Antibody variants against a nuclear transport factor 2 family protein

The target is a nuclear transport factor 2 family protein from Fluviicola: MIESKLTLDIITETLKGEKYEEQITNQLEHLEEVEYEHTDTGLLIFIEYRKAAKEFWLTDAQLYEVFGESDHELSKVELINEELNIRAETSVHFKNGLIERVEIWNQQGDYPEDDLETWELRQIN

The starting antibody Fv, with heavy and light chains each numbered sequentially: VH: EVQLVQSGAEVKKPGASVKVSCKASGYTFTRKGIHWVRQAPGQGLEWIGGIRVRSGKTYYRRKFQGRVTMTADTSTSTVYMELSSLRSEDTAVYYCARRAPRREYPGDAFAYWGQGTLVTVSS VL: DVQVTQSPSSLSASVGDRVTITCRSSQSIDDFPGGSSLSWYLHKPGKAPQLLIYDISNRASGVPDRFSGSGSGTDFTLTISSLQPEDFATYYCLQKDDLIYTFGQGTKVEIK

Predicted structure:
């Protein structure tokens, strides 16, 4: 199970209003937050899944319906922490119809090494 | 530079336990898991299990369930593997290993290895 | 747990020979796409294992181009196109499936 509240909040906020929101949300209890890779200005959060998650994977037809020929990613949520000088783009990436990673890219400088204790998420028009 | 440095060799009697340490440096300790692999004399490599340092969650090969415990101490950046009820067939070199960065190495691969710890179980 | 079998268990070869090692898994990598992977390692006595190939066919940093990997489904191959003196070692494949890792039993490559 994904244990990071920040990761869950980014995913759930990103999925709001998506055609297969409920199906993708049902993946969450079968996902594992595995590793973090810090970049200078960002953070990559890699996710693995148990075999049970396959019950809720998006089929090739559903993926084409949502994404067409574009990359399988949703970038709808901005991450904000004014105190830490964070205004970051976020994205949720899919592989084989399952959530595969969350990316955070701060537009205002370095991203912290330590976990955030507070944040605001804002939909991007 | 990523480094994994293991504790020294151990000699144990059957029925005892052994606890091997793996001290990590050169990366943010809580962001990567540590795995344990052993090789008995004349045998192949055998994966024992792994620990996700951030959560403390462990995954063990079924053969070792109930005999192995892996823990992490974030204050010392050290992972421990304890194997109980030792038998002579547990004589092996024990390695800790960490996965390669997924950004550069898609998939799952152990790129960083400790130097190995010989555990000898004899009467 | 997944079962992984390498073939052959050992072989003798001369410098310059082409060597092929196979790895067969009880679980298709295609049955768990994105959650399953296969890698290859070289191991010499007294040294830690060394990563050669990750994600079926990609060479790790610093690995010579004489090493190549291929395969799909349950069947995978490591090829050494022209064996060198430093290549006499034991080779292992490793499959990850559903968060569990399984090594093949190893293939010892010996000098003829």
């Amino acid at each position: 199970m994904i244990e990071s509240k920040l990761t869950l909040d980014i995913i759930t906020e990103t999925l709001k209003g998506e055609k297969y929101e409920e199906q993708i949300t049902n993946q969450l209890e079968h996902l594992e937050e595995v590793e973090y890779e810090h970049t200078d200005t960002g953070l990559l959060i890699f996710i693995e899944y148990r075999k049970a998650a396959k019950e809720f994977w998006l089929t090739d037809a559903q993926l084409y319906e949502v994404f067409g020929e574009s990359d399988h990613e949703l970038s709808k949520v901005e991450l904000i922490n004014e105190e830490l000088n964070i205004r970051a783009e976020t994205s949720v990436h899919f592989k084989n119809g399952l959530i595969e990673r969350v990316e955070i890219w701060n537009q205002q400088g370095d991203y912290p090494e330590d976990d955030l204790e507070t944040w605001e998420l804002r939909q991007i028009n | 530079e990523v480094q994994l440095v293991q504790s020294g060799a151990e000699v144990k009697k059957p029925g005892a336990s052994v606890k091997v340490s793996c001290k990590a440096s050169g990366y943010t300790f809580t962001r990567k898991g540590i795995h344990w692999v052993r090789q008995a004399p004349g045998q192949g490599l055998e994966w024992i299990g792994g620990i996700r340092v951030r959560s403390g969650k462990t995954y063990y090969r079924r053969k070792f369930q109930g005999r192995v415990t892996m823990t992490a101490d974030t204050s010392t950046s050290t992972v421990y593997m304890e194997l109980s009820s030792l038998r002579s067939e547990d004589t092996a070199v024990y390695y800790c290993a960490r996965r390669a960065p997924r950004r550069e190495y898609p998939g799952d691969a152990f790129a960083y290895w400790g130097q190995g710890t010989l555990v000898t179980v004899s009467s | 747990d997944v079962q992984v079998t390498q073939s052959p268990s050992s072989l003798s070869a001369s410098v310059g020979d082409r060597v092929t090692i196979t790895c067969r898994s009880s679980q298709s990598i295609d049955d768990f796409p994105g959650g399953s992977s296969l890698s290859w390692y070289l191991h010499k006595p007294g040294k830690a294992p060394q990563l050669l190939i990750y994600d079926i066919s990609n060479r790790a940093s610093g690995v010579p181009d004489r090493f190549s990997g291929s395969g799909s489904g349950t069947d995978f191959t490591l090829t050494i196109s022209s064996l060198q003196p430093e290549d006499f070692a034991t080779y292992y494949c490793l499959q990850k499936d559903d968060l569990i890792y399984t090594f093949g039993q190893g293939t010892k490559v010996e000098i003829k």

Every structure and outcome here comes from a computed model of the interface, and none from a laboratory measurement.

What does L to D at position 99 of the light chain do? It ranks worse than the starting design, which remains the template, the best design so far and the basis for the next trial. The leucine rests against target E48 and R50. The aspartate forms a salt bridge with R50 but lies near target E32, so repulsion and lost packing probably outweigh the new pairing.

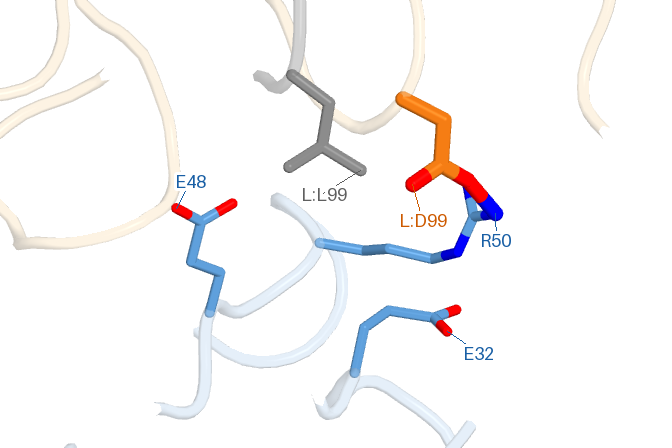
L to D at light position 99, with the old side chain gray, the new one orange, and target E32, E48 and R50 blue. Each close-up shows one of several predicted models, with close polar atoms joined by dashes; the discussion ignores those that don't recur across predictions.

How does the design respond to heavy R to L at position 102, with light G to D at position 34 and K to R at position 96? It is predicted to bind more weakly. Heavy R102 forms salt bridges with target E35 and E48 and lies against F46, while leucine keeps the F46 contact but cannot pair with either acid. Light D34 settles against target Y49, and light R96 preserves the bridge to E48. The lost heavy-chain charge is a plausible cause, though it is not isolated.

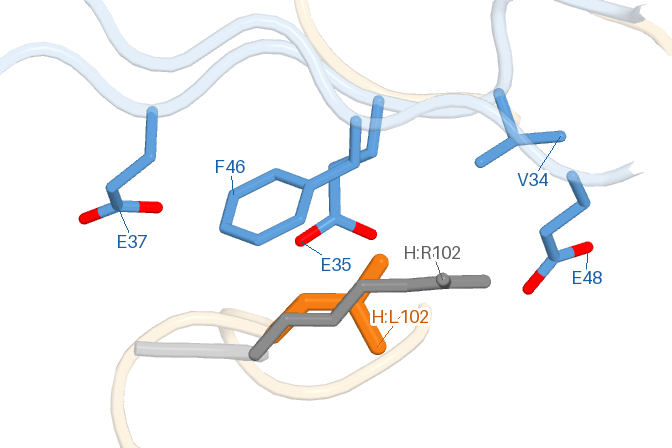
R to L at heavy position 102, beside target E35, F46 and E48.

What about heavy D to G at position 108, with light D to G at position 98 and L to Y at position 99? The set is computed to be unfavorable. Heavy G108 removes an acid from beside target E48. However, light G98 gives up a salt bridge to target R50 and a hydrogen bond to the K51 backbone, and light Y99 only grazes E48. These losses may exceed any relief from repulsion.

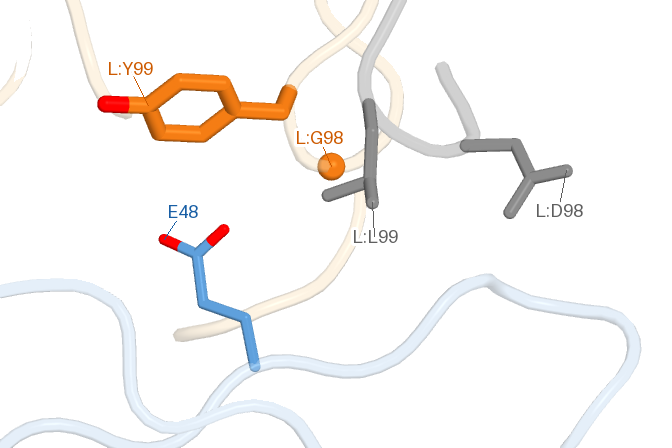
D to G at light position 98 and L to Y at light position 99 near target E48, with the old binder laid onto the new pose.

What comes of heavy R to E at position 102 plus light L to F at position 99? This variant ranks worse. Light F99 spreads across target E32, E48, Y49 and R50. Heavy E102 still touches target F46, but puts a negative charge beside E35 and E48, which the arginine attracts. That reversal likely costs more than the broader packing returns.

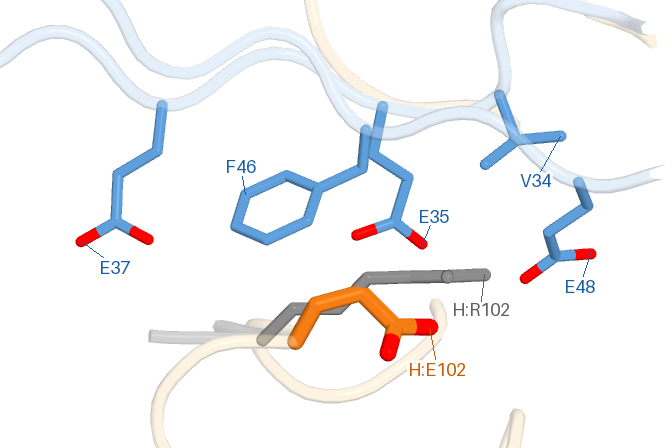
R to E at heavy position 102, with target E35, F46 and E48.

How does heavy K to Y at position 32 fare alone? It is predicted to bind more tightly and becomes the template. The lysine forms salt bridges with target E35 and E37, whereas the tyrosine lies against E35 and hydrogen bonds to E37. Heavy R99 also loses its bridge to E35. Despite the acidic surroundings, a ring with a polar tip seems to fit here better than a flexible positive side chain.

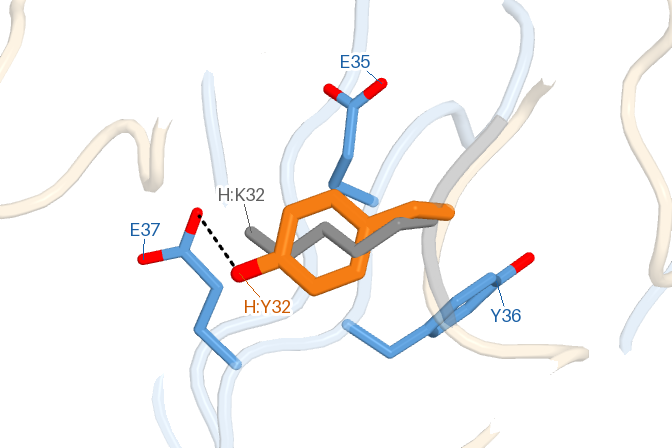
K to Y at heavy position 32, next to target E35, Y36 and E37.

What happens with heavy R to M at position 31, light K to W at position 96 and light L to W at position 99? The design ranks far worse. Heavy M31 keeps the main-chain hydrogen bond with target Y36 but drops the bond to the E113 backbone. Light W96 loses the salt bridge to target E48. Light W99 makes broad contact, including with target R50, while neighboring light D98 loses its bridge to R50. Added bulk appears to be a poor replacement for these polar links.

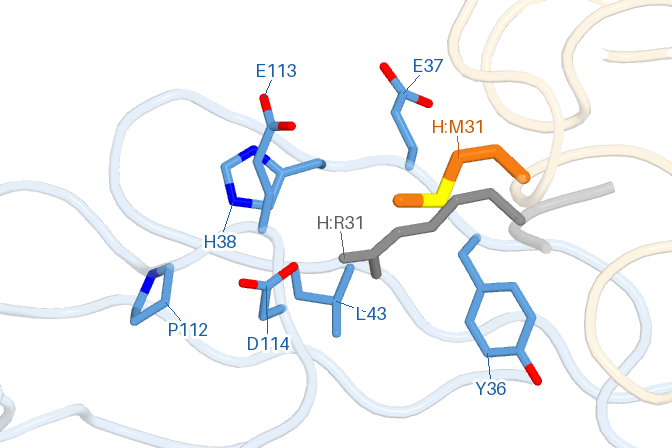
R to M at heavy position 31, among target Y36, H38 and E113.

What is the effect of heavy R to S at position 103? The ranking is about the same, and the template stays. The arginine pairs with target E37 and reaches L44 and F46. Serine loses those contacts but keeps the backbone hydrogen bond to E37 and adds one from its hydroxyl, suggesting that the long side chain is dispensable.

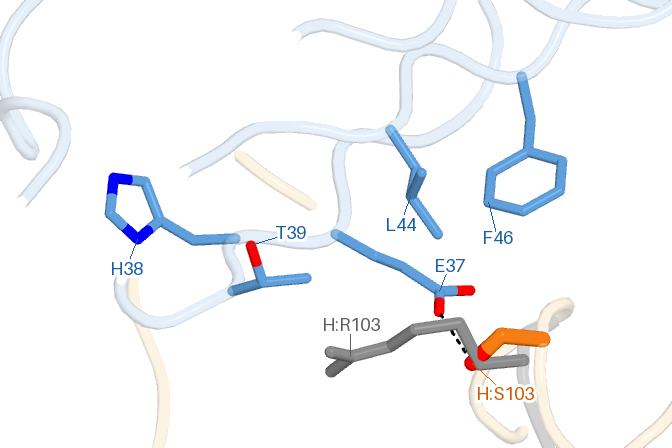
R to S at heavy position 103, with target E37, L44 and F46.

And T to H at position 28 with P to K at position 101, both in the heavy chain? The pair is computed to be roughly neutral and is not kept. Where the old residues scarcely reach the target, the histidine hydrogen bonds to its E113 and the lysine leans on its E37. The contacts do not explain why these additions bring no gain.

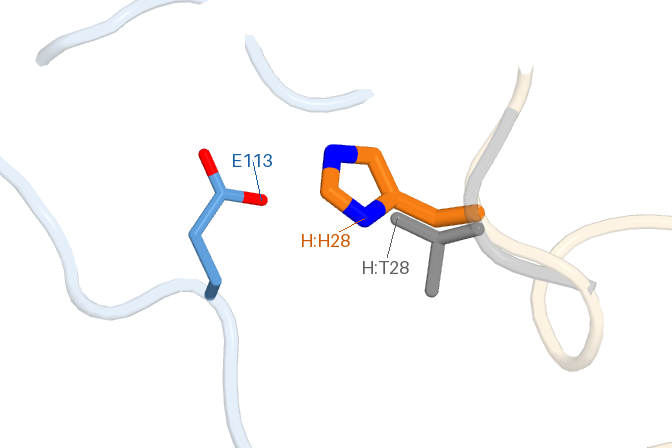
T to H at heavy position 28, beside target E113.

Where do heavy Y to K at position 32 and heavy R to W at position 102 leave the design? It is predicted to bind much more weakly. The first substitution undoes a favorable one and loses the hydrogen bond to target E37. The tryptophan stays on target F46 and hydrogen bonds to E100, but the salt bridges to E35 and E48 disappear. Both substitutions probably contribute.

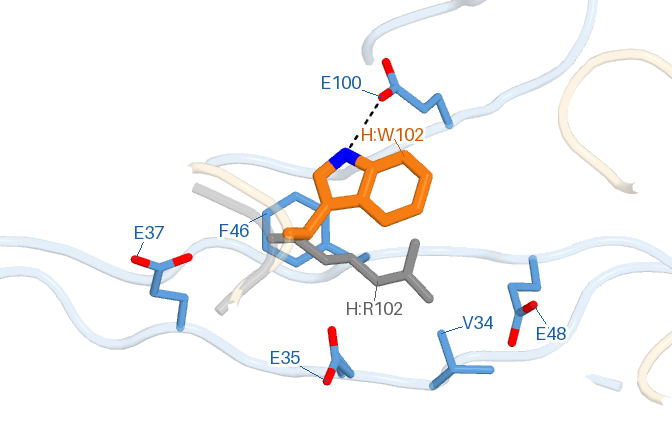
R to W at heavy position 102, with target E35, F46, E48 and E100.

What follows from heavy R to N at position 31 and heavy D to N at position 108? The pair is computed to be favorable, and both enter the template. Heavy N31 holds target Y36 as before and trades the hydrogen bond to E113 for one to H38. Heavy N108 removes the negative charge near target E48, and heavy R99 gains salt bridges with E35 and E48. Reduced repulsion is a reasonable explanation, but neither substitution is tested alone.

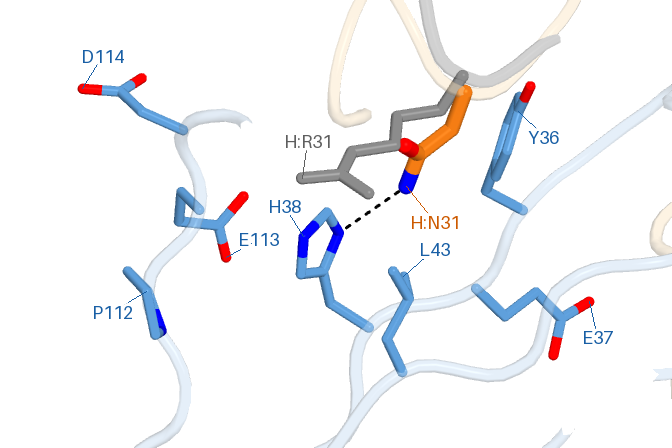
R to N at heavy position 31, near target Y36, H38 and E113.

How does heavy Y to R at position 59 compare? It ranks about level with the template and is left out. A hydrogen bond to target E32 becomes a salt bridge, but the arginine also approaches target R50, so attraction and repulsion may cancel.

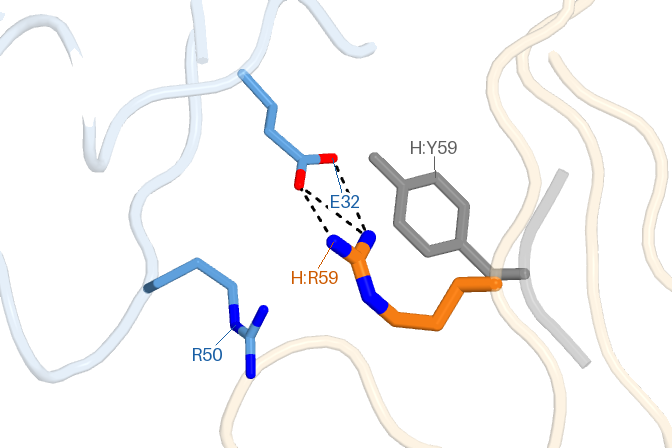
Y to R at heavy position 59, with target E32 and R50.

What does heavy N to Y at position 31 bring? Predicted binding is essentially unchanged, so the asparagine stays. The tyrosine adds packing against target E37, H38 and L43, and hydrogen bonds to the E113 backbone instead of H38. Every residue tried here keeps the main-chain bond and packing with target Y36, which may matter more than extra reach.

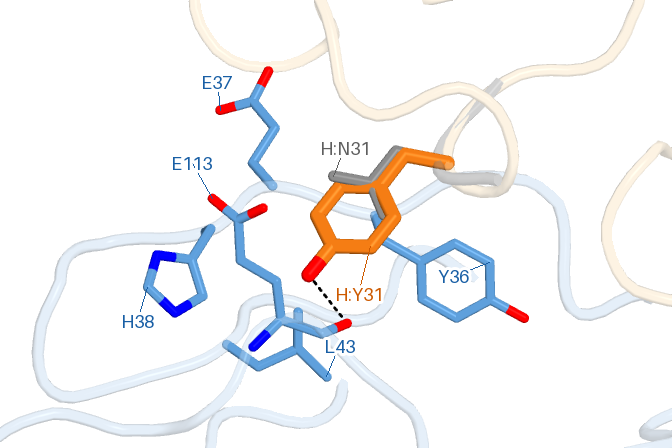
N to Y at heavy position 31, among target Y36, E37, H38, L43 and E113.

What about heavy P to Y at position 101, with light F to V at position 32 and L to V at position 99? This variant ranks better and becomes the template. Heavy Y101 rests on target E37, which the proline hardly reaches. Light V32 keeps its hold on target Y49 and exchanges contact with K54 for W57 and N96. Light V99 lies against target R50, where the leucine in this template meets E32. A closer overall fit is plausible, but the credit cannot be divided.

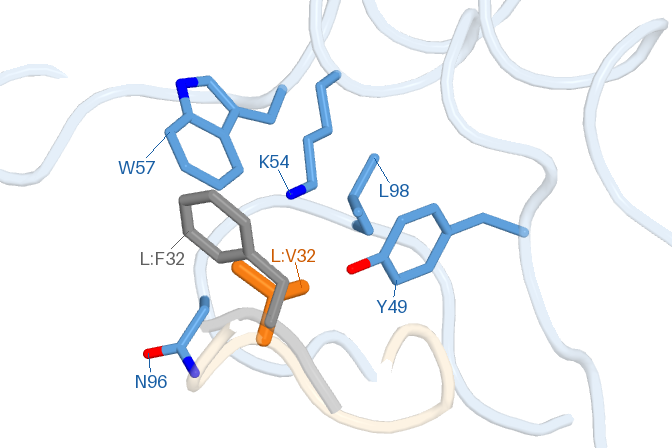
F to V at light position 32, with target Y49, K54, W57 and N96.

What results from R to Y at position 52, R to Y at position 99 and Y to P at position 101, all in the heavy chain? The set is computed to be strongly unfavorable and is dropped. Heavy Y52 touches target V34 in place of a salt bridge to E32, and heavy Y99 touches E35 in place of bridges to E35 and E48. The proline gives up the packing on target E37. Removing two positive charges from this acidic face probably accounts for much of the decline.

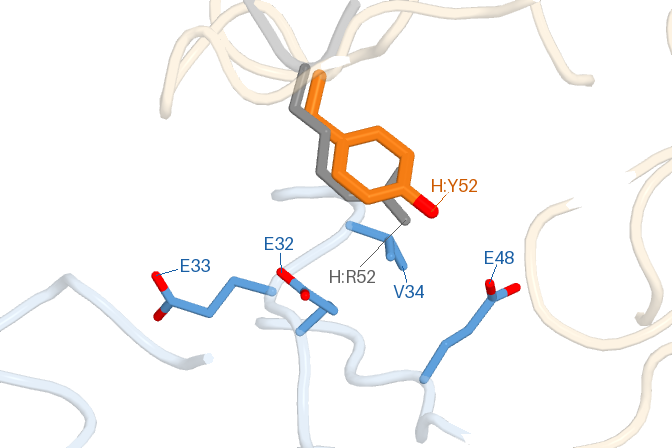
R to Y at heavy position 52, near target E32, E33, V34 and E48.

The best design overall carries heavy N31, Y32, Y101 and N108 with light V32 and V99, and ranks far better than the start: VH: EVQLVQSGAEVKKPGASVKVSCKASGYTFTNYGIHWVRQAPGQGLEWIGGIRVRSGKTYYRRKFQGRVTMTADTSTSTVYMELSSLRSEDTAVYYCARRAYRREYPGNAFAYWGQGTLVTVSS VL: DVQVTQSPSSLSASVGDRVTITCRSSQSIDDVPGGSSLSWYLHKPGKAPQLLIYDISNRASGVPDRFSGSGSGTDFTLTISSLQPEDFATYYCLQKDDVIYTFGQGTKVEIK

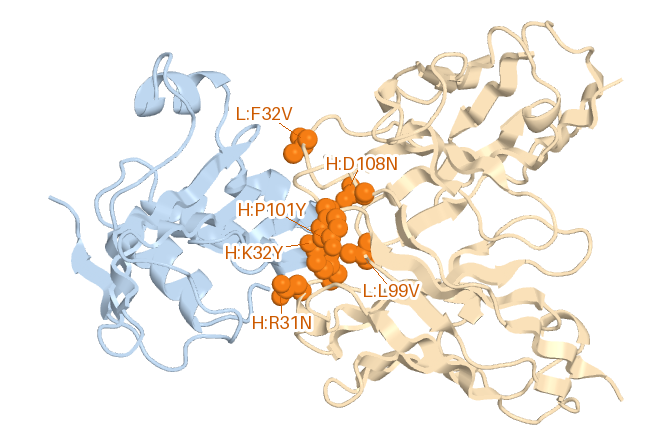
The whole final complex, with the target pale blue, the binder pale orange and the side chains that differ from the start as orange spheres.

What does this target want from a binder? The predictions favor positive side chains facing its acidic strands: heavy R52 at target E32, heavy R99 and R102 at E35 and E48, and light K96 at E48. The target's basic R50, K51 and K54 are met by acids, light D98, D97 and D30. Tyrosines at heavy 32 and 101 suit the surface around target E37, and the best design has compact valines at light 32 and 99 and a neutral residue at heavy 108, though only heavy Y32 is supported by a trial of its own. Heavy 31 and 103 make backbone hydrogen bonds and tolerate quite different side chains.

The predictions disfavor placing acids near target E32, E35 or E48. They also disfavor trading the central salt bridges for hydrophobic or aromatic packing, although that evidence comes from combined substitutions.